Target, an mRNA interferase from Campylobacterota: MSINQGEIWLVNFDPSVGSEIQKARPAVVINDDVLGRFGLRIIVPITKYKEYYKDYPWIIKIENNAQNGLSKLSGIECFQVKSFSQDRFIKKLGTLPQNTIFKIHSTVLKTFNPAYEIMM

Starting nanobody: ELQLVESGGGLVQAGGSLTVSCAASGRTSGIDAMGWSRQAPGKERELVAGIDKNGDKEYADTVKGRFTISRDNAKNTLYLQMNSLKPEDTAMYYCAAVLGEDGFDMDLYWGQGTQVTVSG

Predicted starting complex, target first:
Amino acid sequence: MSINQGEIWLVNFDPSVGSEIQKARPAVVINDDVLGRFGLRIIVPITKYKEYYKDYPWIIKIENNAQNGLSKLSGIECFQVKSFSQDRFIKKLGTLPQNTIFKIHSTVLKTFNPAYEIMM
Amino acid sequence: ELQLVESGGGLVQAGGSLTVSCAASGRTSGIDAMGWSRQAPGKERELVAGIDKNGDKEYADTVKGRFTISRDNAKNTLYLQMNSLKPEDTAMYYCAAVLGEDGFDMDLYWGQGTQVTVSG
């Protein structure tokens, strides 16, 4: 089964605990494809957009469209990063463009508060 | 609640054919997608085939061209027609369904599985 960076999949987040995201939800794959050979993927979940998300810099607003396969205006939850087994992946929904993947990577990095700017 | 019951598994010789079925009962009106996964001894569970509410089908590369997923909405039954069976297709086959509106906060249901054993 091929699961590649930039794809959006419906993914099972259960079992979960506490404030962790629950149920099956859309998620975007963000890891380098070569690393997927170990049967794991690094993802960030996608949830329906709520107005108060505008105050959270770790949430990226994204419009639903035919390419990404989302049904409603959405938020990419860059704080809820997971390293998940491919067994949790249910169904491919669509893809995101590369510039959005770069923005996700940068936003995830910001949640670590690095001591220096990363130049690549 | 949604219940899923698989049937039709058994012993079959290599090169043979077999159809497995999954009967859905209970809250069937909210099903967004259904599919088949399999787990061989000592291996991780892998997605085999899926069909969504629009009738769009997906297959694992390892079964593409040999397996056909279909759904009978009148009987609430999911089918997997397996042709040209190989010993590596030996596994417990699980039916799965995701329920929910709009593609968010979805519940995942599994059946208990039906064993398919391919000899020769």

The site lay mostly on the target's strands, where nonpolar L10, P26 and I90 sat among basic K23, R25, K48 and K91. The structures and effects described here were computed and may not reflect real binding. Numbering runs sequentially along each chain, not by an antibody scheme, and every mutation is in the binder.

The first design, D105→W, replaced a CDR3 aspartate that formed a salt bridge with target R25. Predicted binding was weaker than at the start. The complex could not be placed reliably, but losing the charge pair was a plausible cause.

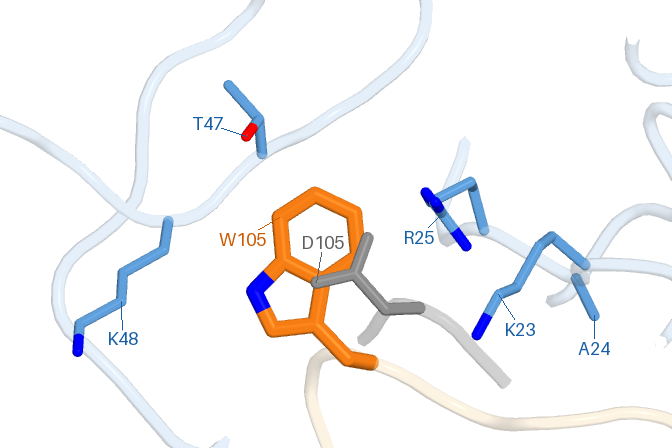
D105→W, with the old side chain in gray, the new one in orange, and target residues including K23, R25 and K48 in blue. Each close-up shows one of several predicted models, with close polar atoms joined by dashes; the text goes by what most predictions agree on, which may be fewer bonds.

Next door, M106→R changed a methionine that lay against target L10 and A24 and shared a backbone hydrogen bond with A24. The computed effect was unfavorable. No dependable pose emerged; a charged group probably suited that nonpolar patch poorly.

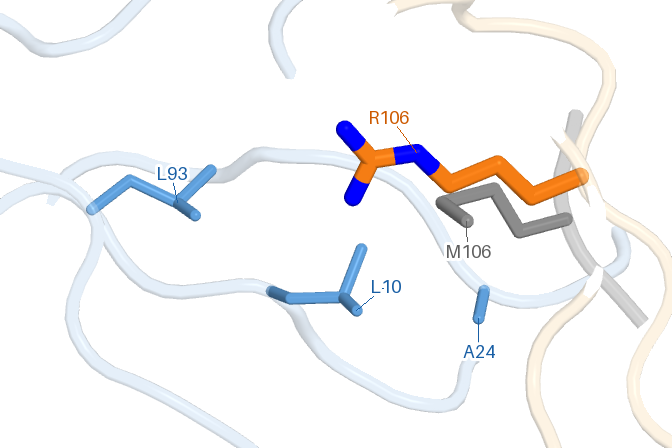
M106→R beside target L10, A24 and L93.

G50→N + F104→Y altered a CDR2 glycine with no lasting contact and a CDR3 ring resting on target P26, I46, T47 and K48. Predicted affinity was much higher, and this design became the incumbent. N50 hydrogen-bonded to the backbone of target I90, while Y104 kept most of the ring contacts and added hydrogen bonds to target S74 and the K72 backbone. Either mutation, or both, could have supplied the gain.

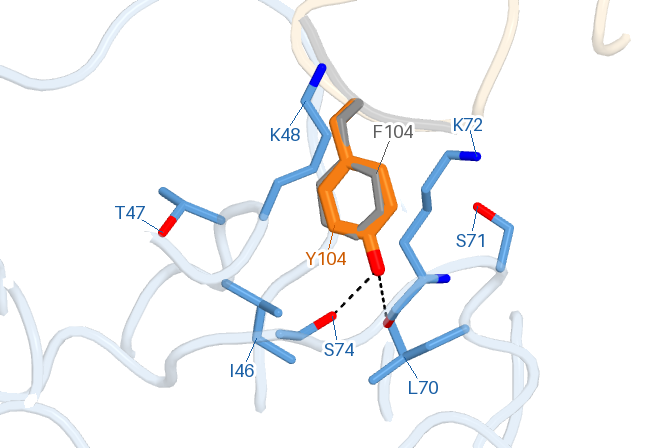
F104→Y among target I46, T47, K48, K72 and S74.

Y104→N exchanged that tyrosine, with its packing and its bonds to target K72 and S74, for a small amide. The modelled interaction was severely undermined, leaving no reliable pose. Asparagine presumably could neither cover the ring's surface nor reach the hydroxyl's partners.

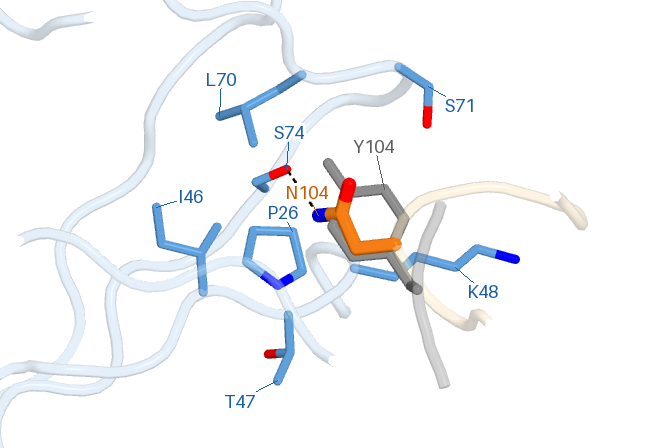
Y104→N with target P26, I46, T47, K48 and S74.

E58→D shortened a CDR2 glutamate that hydrogen-bonded to the backbone of target K92. This binder was predicted to hold about as well as the incumbent, which stayed. D58 only grazed target M1 and K92, suggesting that the bond had contributed little.

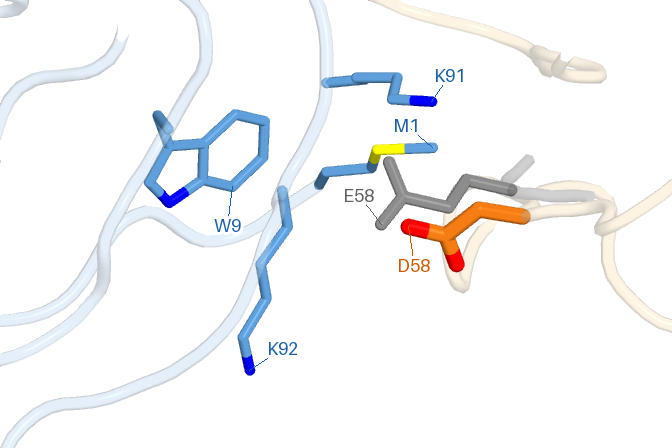
E58→D near target M1, W9, K91 and K92.

D52→G removed a CDR2 side chain that leaned on target K91 and paired with its charge. Against the incumbent, it showed a gain in predicted affinity and was carried forward. G52 hardly met K91, and binder D56 formed a salt bridge there instead. Removing the side chain may have eased crowding while leaving the lysine a partner.

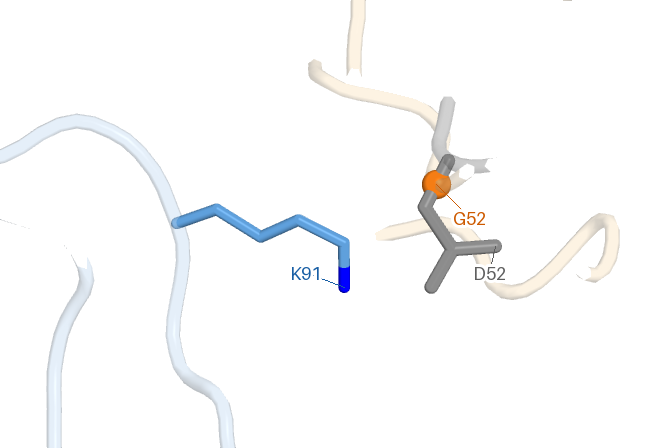
D52→G beside target K91.

Y59→L + V98→I changed a CDR2 tyrosine that brushed target M1 and a CDR3 valine seated on target L10 and I90. Binding was predicted to be much weaker. L59 made no steady contact, I98 kept the valine's partners, and binder D105 lost its backbone bond to target A24. The larger isoleucine may have nudged CDR3, although the two mutations were not separated.

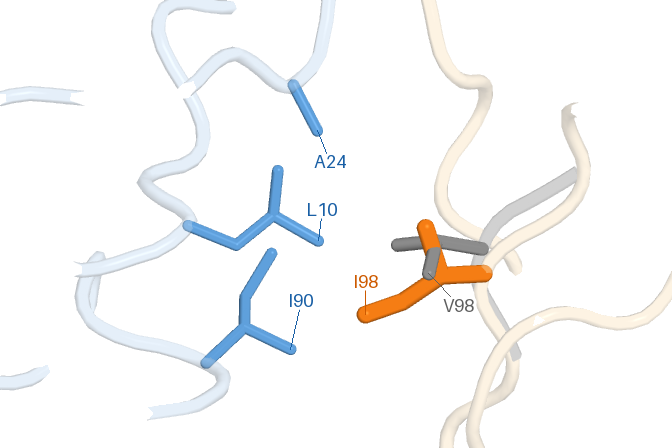
V98→I with target L10, A24 and I90.

G52→W put a bulky ring where glycine only skimmed target K91. The computed effect was strongly unfavorable, and no trustworthy pose was found. Since glycine had also outperformed aspartate, space here was probably limited.

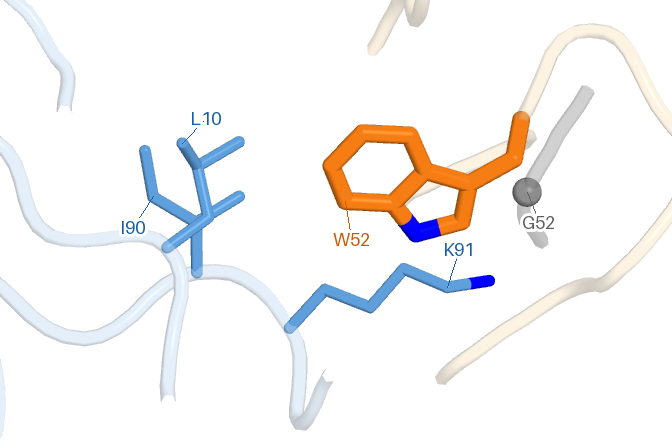
G52→W near target L10, I90 and K91.

G103→I added a branched side chain to a CDR3 residue in faint contact with target L10, R25 and P26. Expected affinity was far lower. I103 settled against target P26 and L70, and new salt bridges appeared elsewhere, but binder N50, D56 and E58 lost contacts with target K91 and K92. Glycine may have allowed a loop shape that let CDR2 and CDR3 seat together.

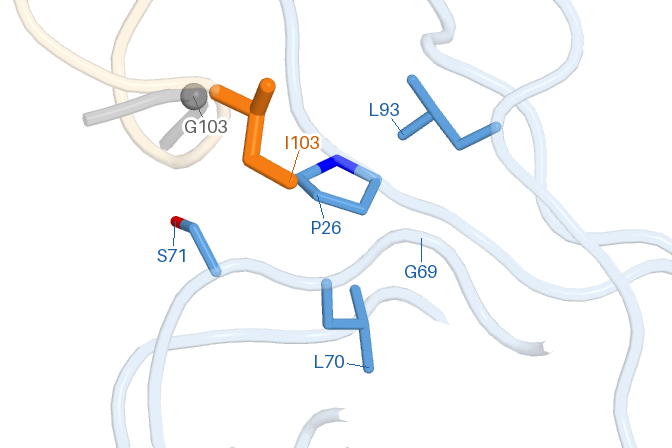
G103→I with target P26, G69, L70 and S71.

L108→S replaced a CDR3 leucine lying across target N12 and I90. The predicted interaction was badly undermined. Serine hydrogen-bonded to N12 but no longer reached I90, and the polar bond apparently could not repay the lost nonpolar bulk.

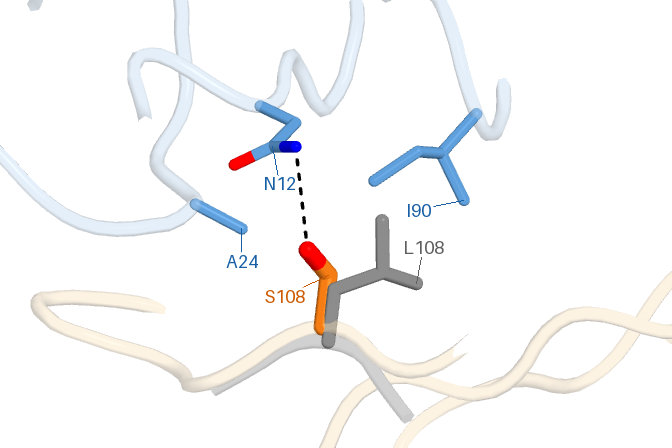
L108→S beside target N12, A24 and I90.

M106→A trimmed the methionine that covered target L10 and bonded through its backbone to A24. This binder was expected to stick far less well than the incumbent. A106 kept the bond and touched A24 but left L10, while binder D102 lost its hold on target K48 and S71. The long side chain probably helped anchor CDR3.

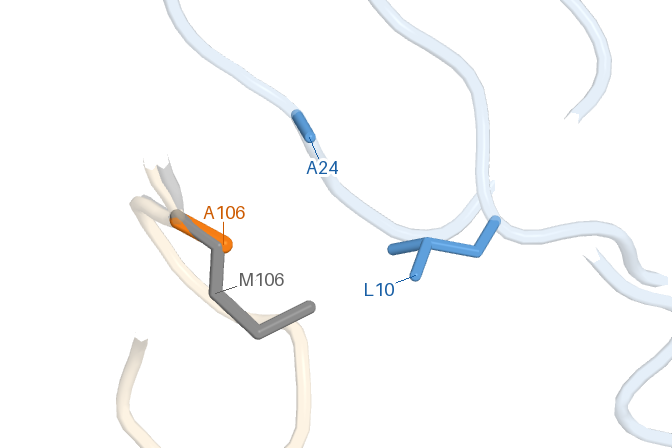
M106→A with target L10 and A24.

D32→A + Y104→K changed a CDR1 aspartate that grazed target L10 and the tyrosine nestled among target P26, K48, K72 and S74. Relative to the incumbent, predicted affinity showed a large loss, with no reliable pose. A lysine among target lysines, in place of the ring, was a reasonable suspect, but its share could not be isolated.

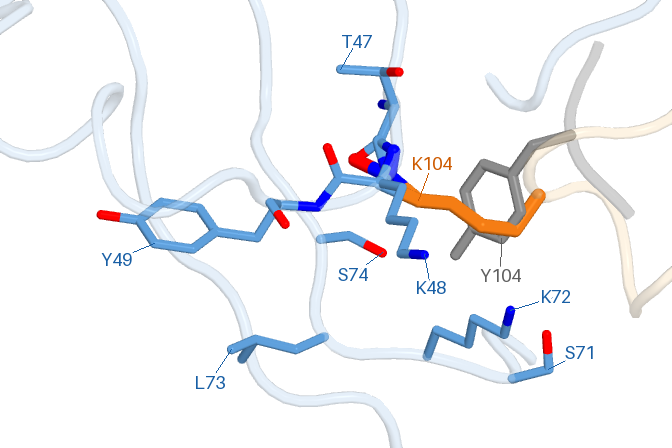
Y104→K among target T47, K48, K72 and S74.

D102→T replaced a CDR3 aspartate that touched target K72, formed a salt bridge with K48 and made a backbone hydrogen bond to S71. Modelled binding was much weaker. The new contacts could not be assigned with confidence, though a neutral threonine would forfeit the pairing with K48.

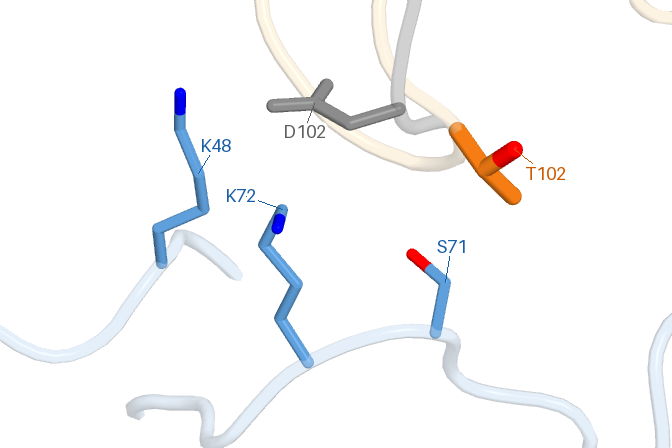
D102→T laid onto the earlier design's pose, with target K48, S71 and K72.

L108→M swapped the leucine on target N12 and I90 for an unbranched nonpolar chain. Predicted affinity was higher, making this the incumbent. M108 kept only the N12 contact. Binder D32 replaced D56 as the charge partner of target K91, framework L47 came against target D87, and N50 and E58 each gave up a contact. The local packing did not explain the gain, which may have come from a small reseating of the binder.

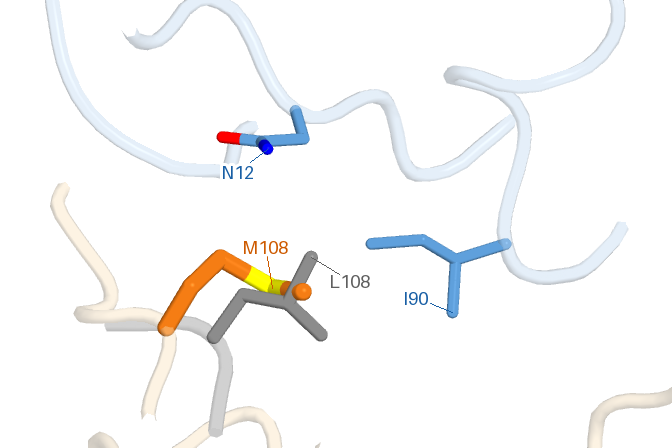
L108→M beside target N12 and I90.

M106→A was then made on this new background, where the methionine still met target L10 and the A24 backbone. The computed interaction was again greatly undermined. Alanine held A24 but not L10, and the recently gained contacts of binder D32 and L47 disappeared. Loss of L10 packing was common to both backgrounds, making it the likelier cause.

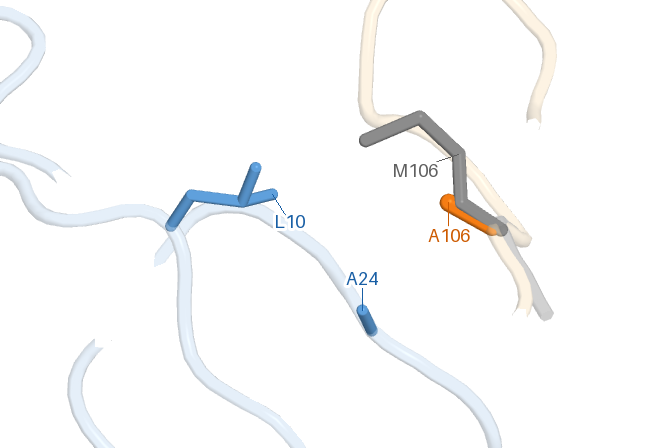
M106→A beside target L10 and A24.

N50→L replaced the amide that rested on target I90 and hydrogen-bonded to the F89 and I90 backbone. The binder was predicted to hold far worse than the incumbent. L50 lay against target K91 with those bonds gone. Because the two side chains are similar in size, the amide's hydrogen bonding probably made the difference.

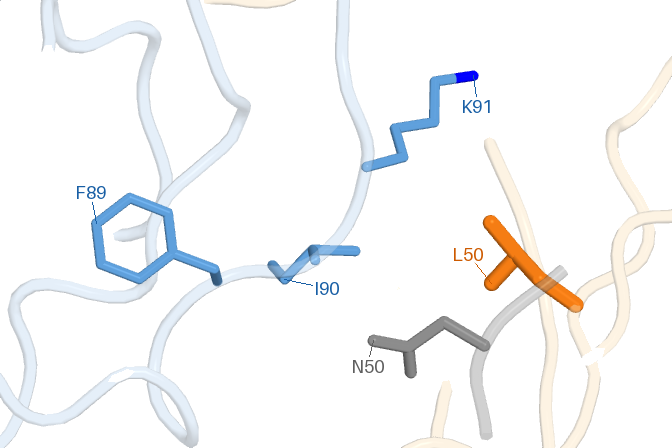
N50→L with target F89, I90 and K91.

Y59→D put an acid in place of the tyrosine that brushed target M1. Predicted affinity showed essentially no change, and the incumbent was retained. D59 was equally peripheral. That tolerance cast suspicion on V98→I in the earlier pair, although leucine at 59 was never tested alone.

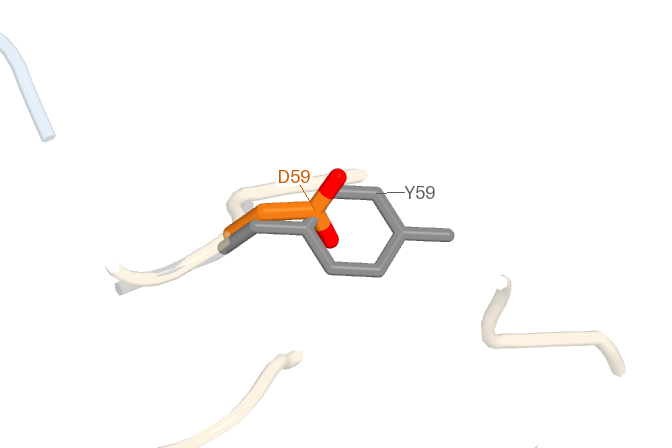
Y59→D, with no target residue close enough to be drawn.

D107→L replaced the CDR3 aspartate that formed a salt bridge with target K23. Binding was expected to be much weaker. Leucine still lay along the lysine, but that contact seemed a poor substitute for charge pairing.

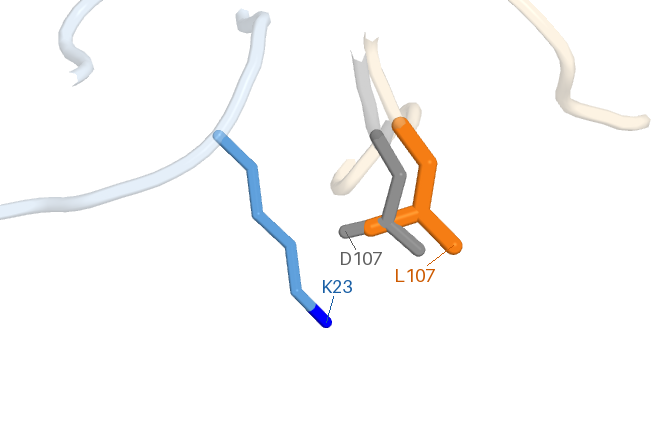
D107→L beside target K23.

The best design overall carried G50→N + D52→G + F104→Y + L108→M. It had a confidently modelled interface and was predicted to bind far better than the start.

Final sequence: ELQLVESGGGLVQAGGSLTVSCAASGRTSGIDAMGWSRQAPGKERELVANIGKNGDKEYADTVKGRFTISRDNAKNTLYLQMNSLKPEDTAMYYCAAVLGEDGYDMDMYWGQGTQVTVSG

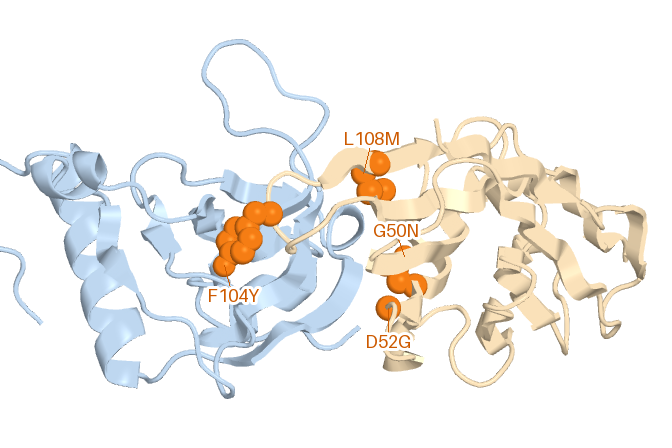
The final complex, with the target in pale blue, the binder in pale orange, and side chains that differ from the start as orange spheres.

For this target, the predictions favored an acidic CDR3, with binder D102, D105 and D107 facing target K48, R25 and K23, respectively. Among those acids they favored a tyrosine at 104 that could both pack and hydrogen-bond, a long nonpolar methionine at 106 over target L10, and methionine ahead of leucine at 108. In CDR2 they preferred an amide at 50 to meet the backbone of target F89 and I90, while an aspartate at 32 or 56 paired with target K91. Binder positions 58 and 59 tolerated aspartate, and valine remained the safer choice at 98. They disfavored removing those CDR3 charges, replacing glycine with bulk at 52 or 103, shrinking 104, 106 or 108, making 50 nonpolar, and putting a positive charge at 106.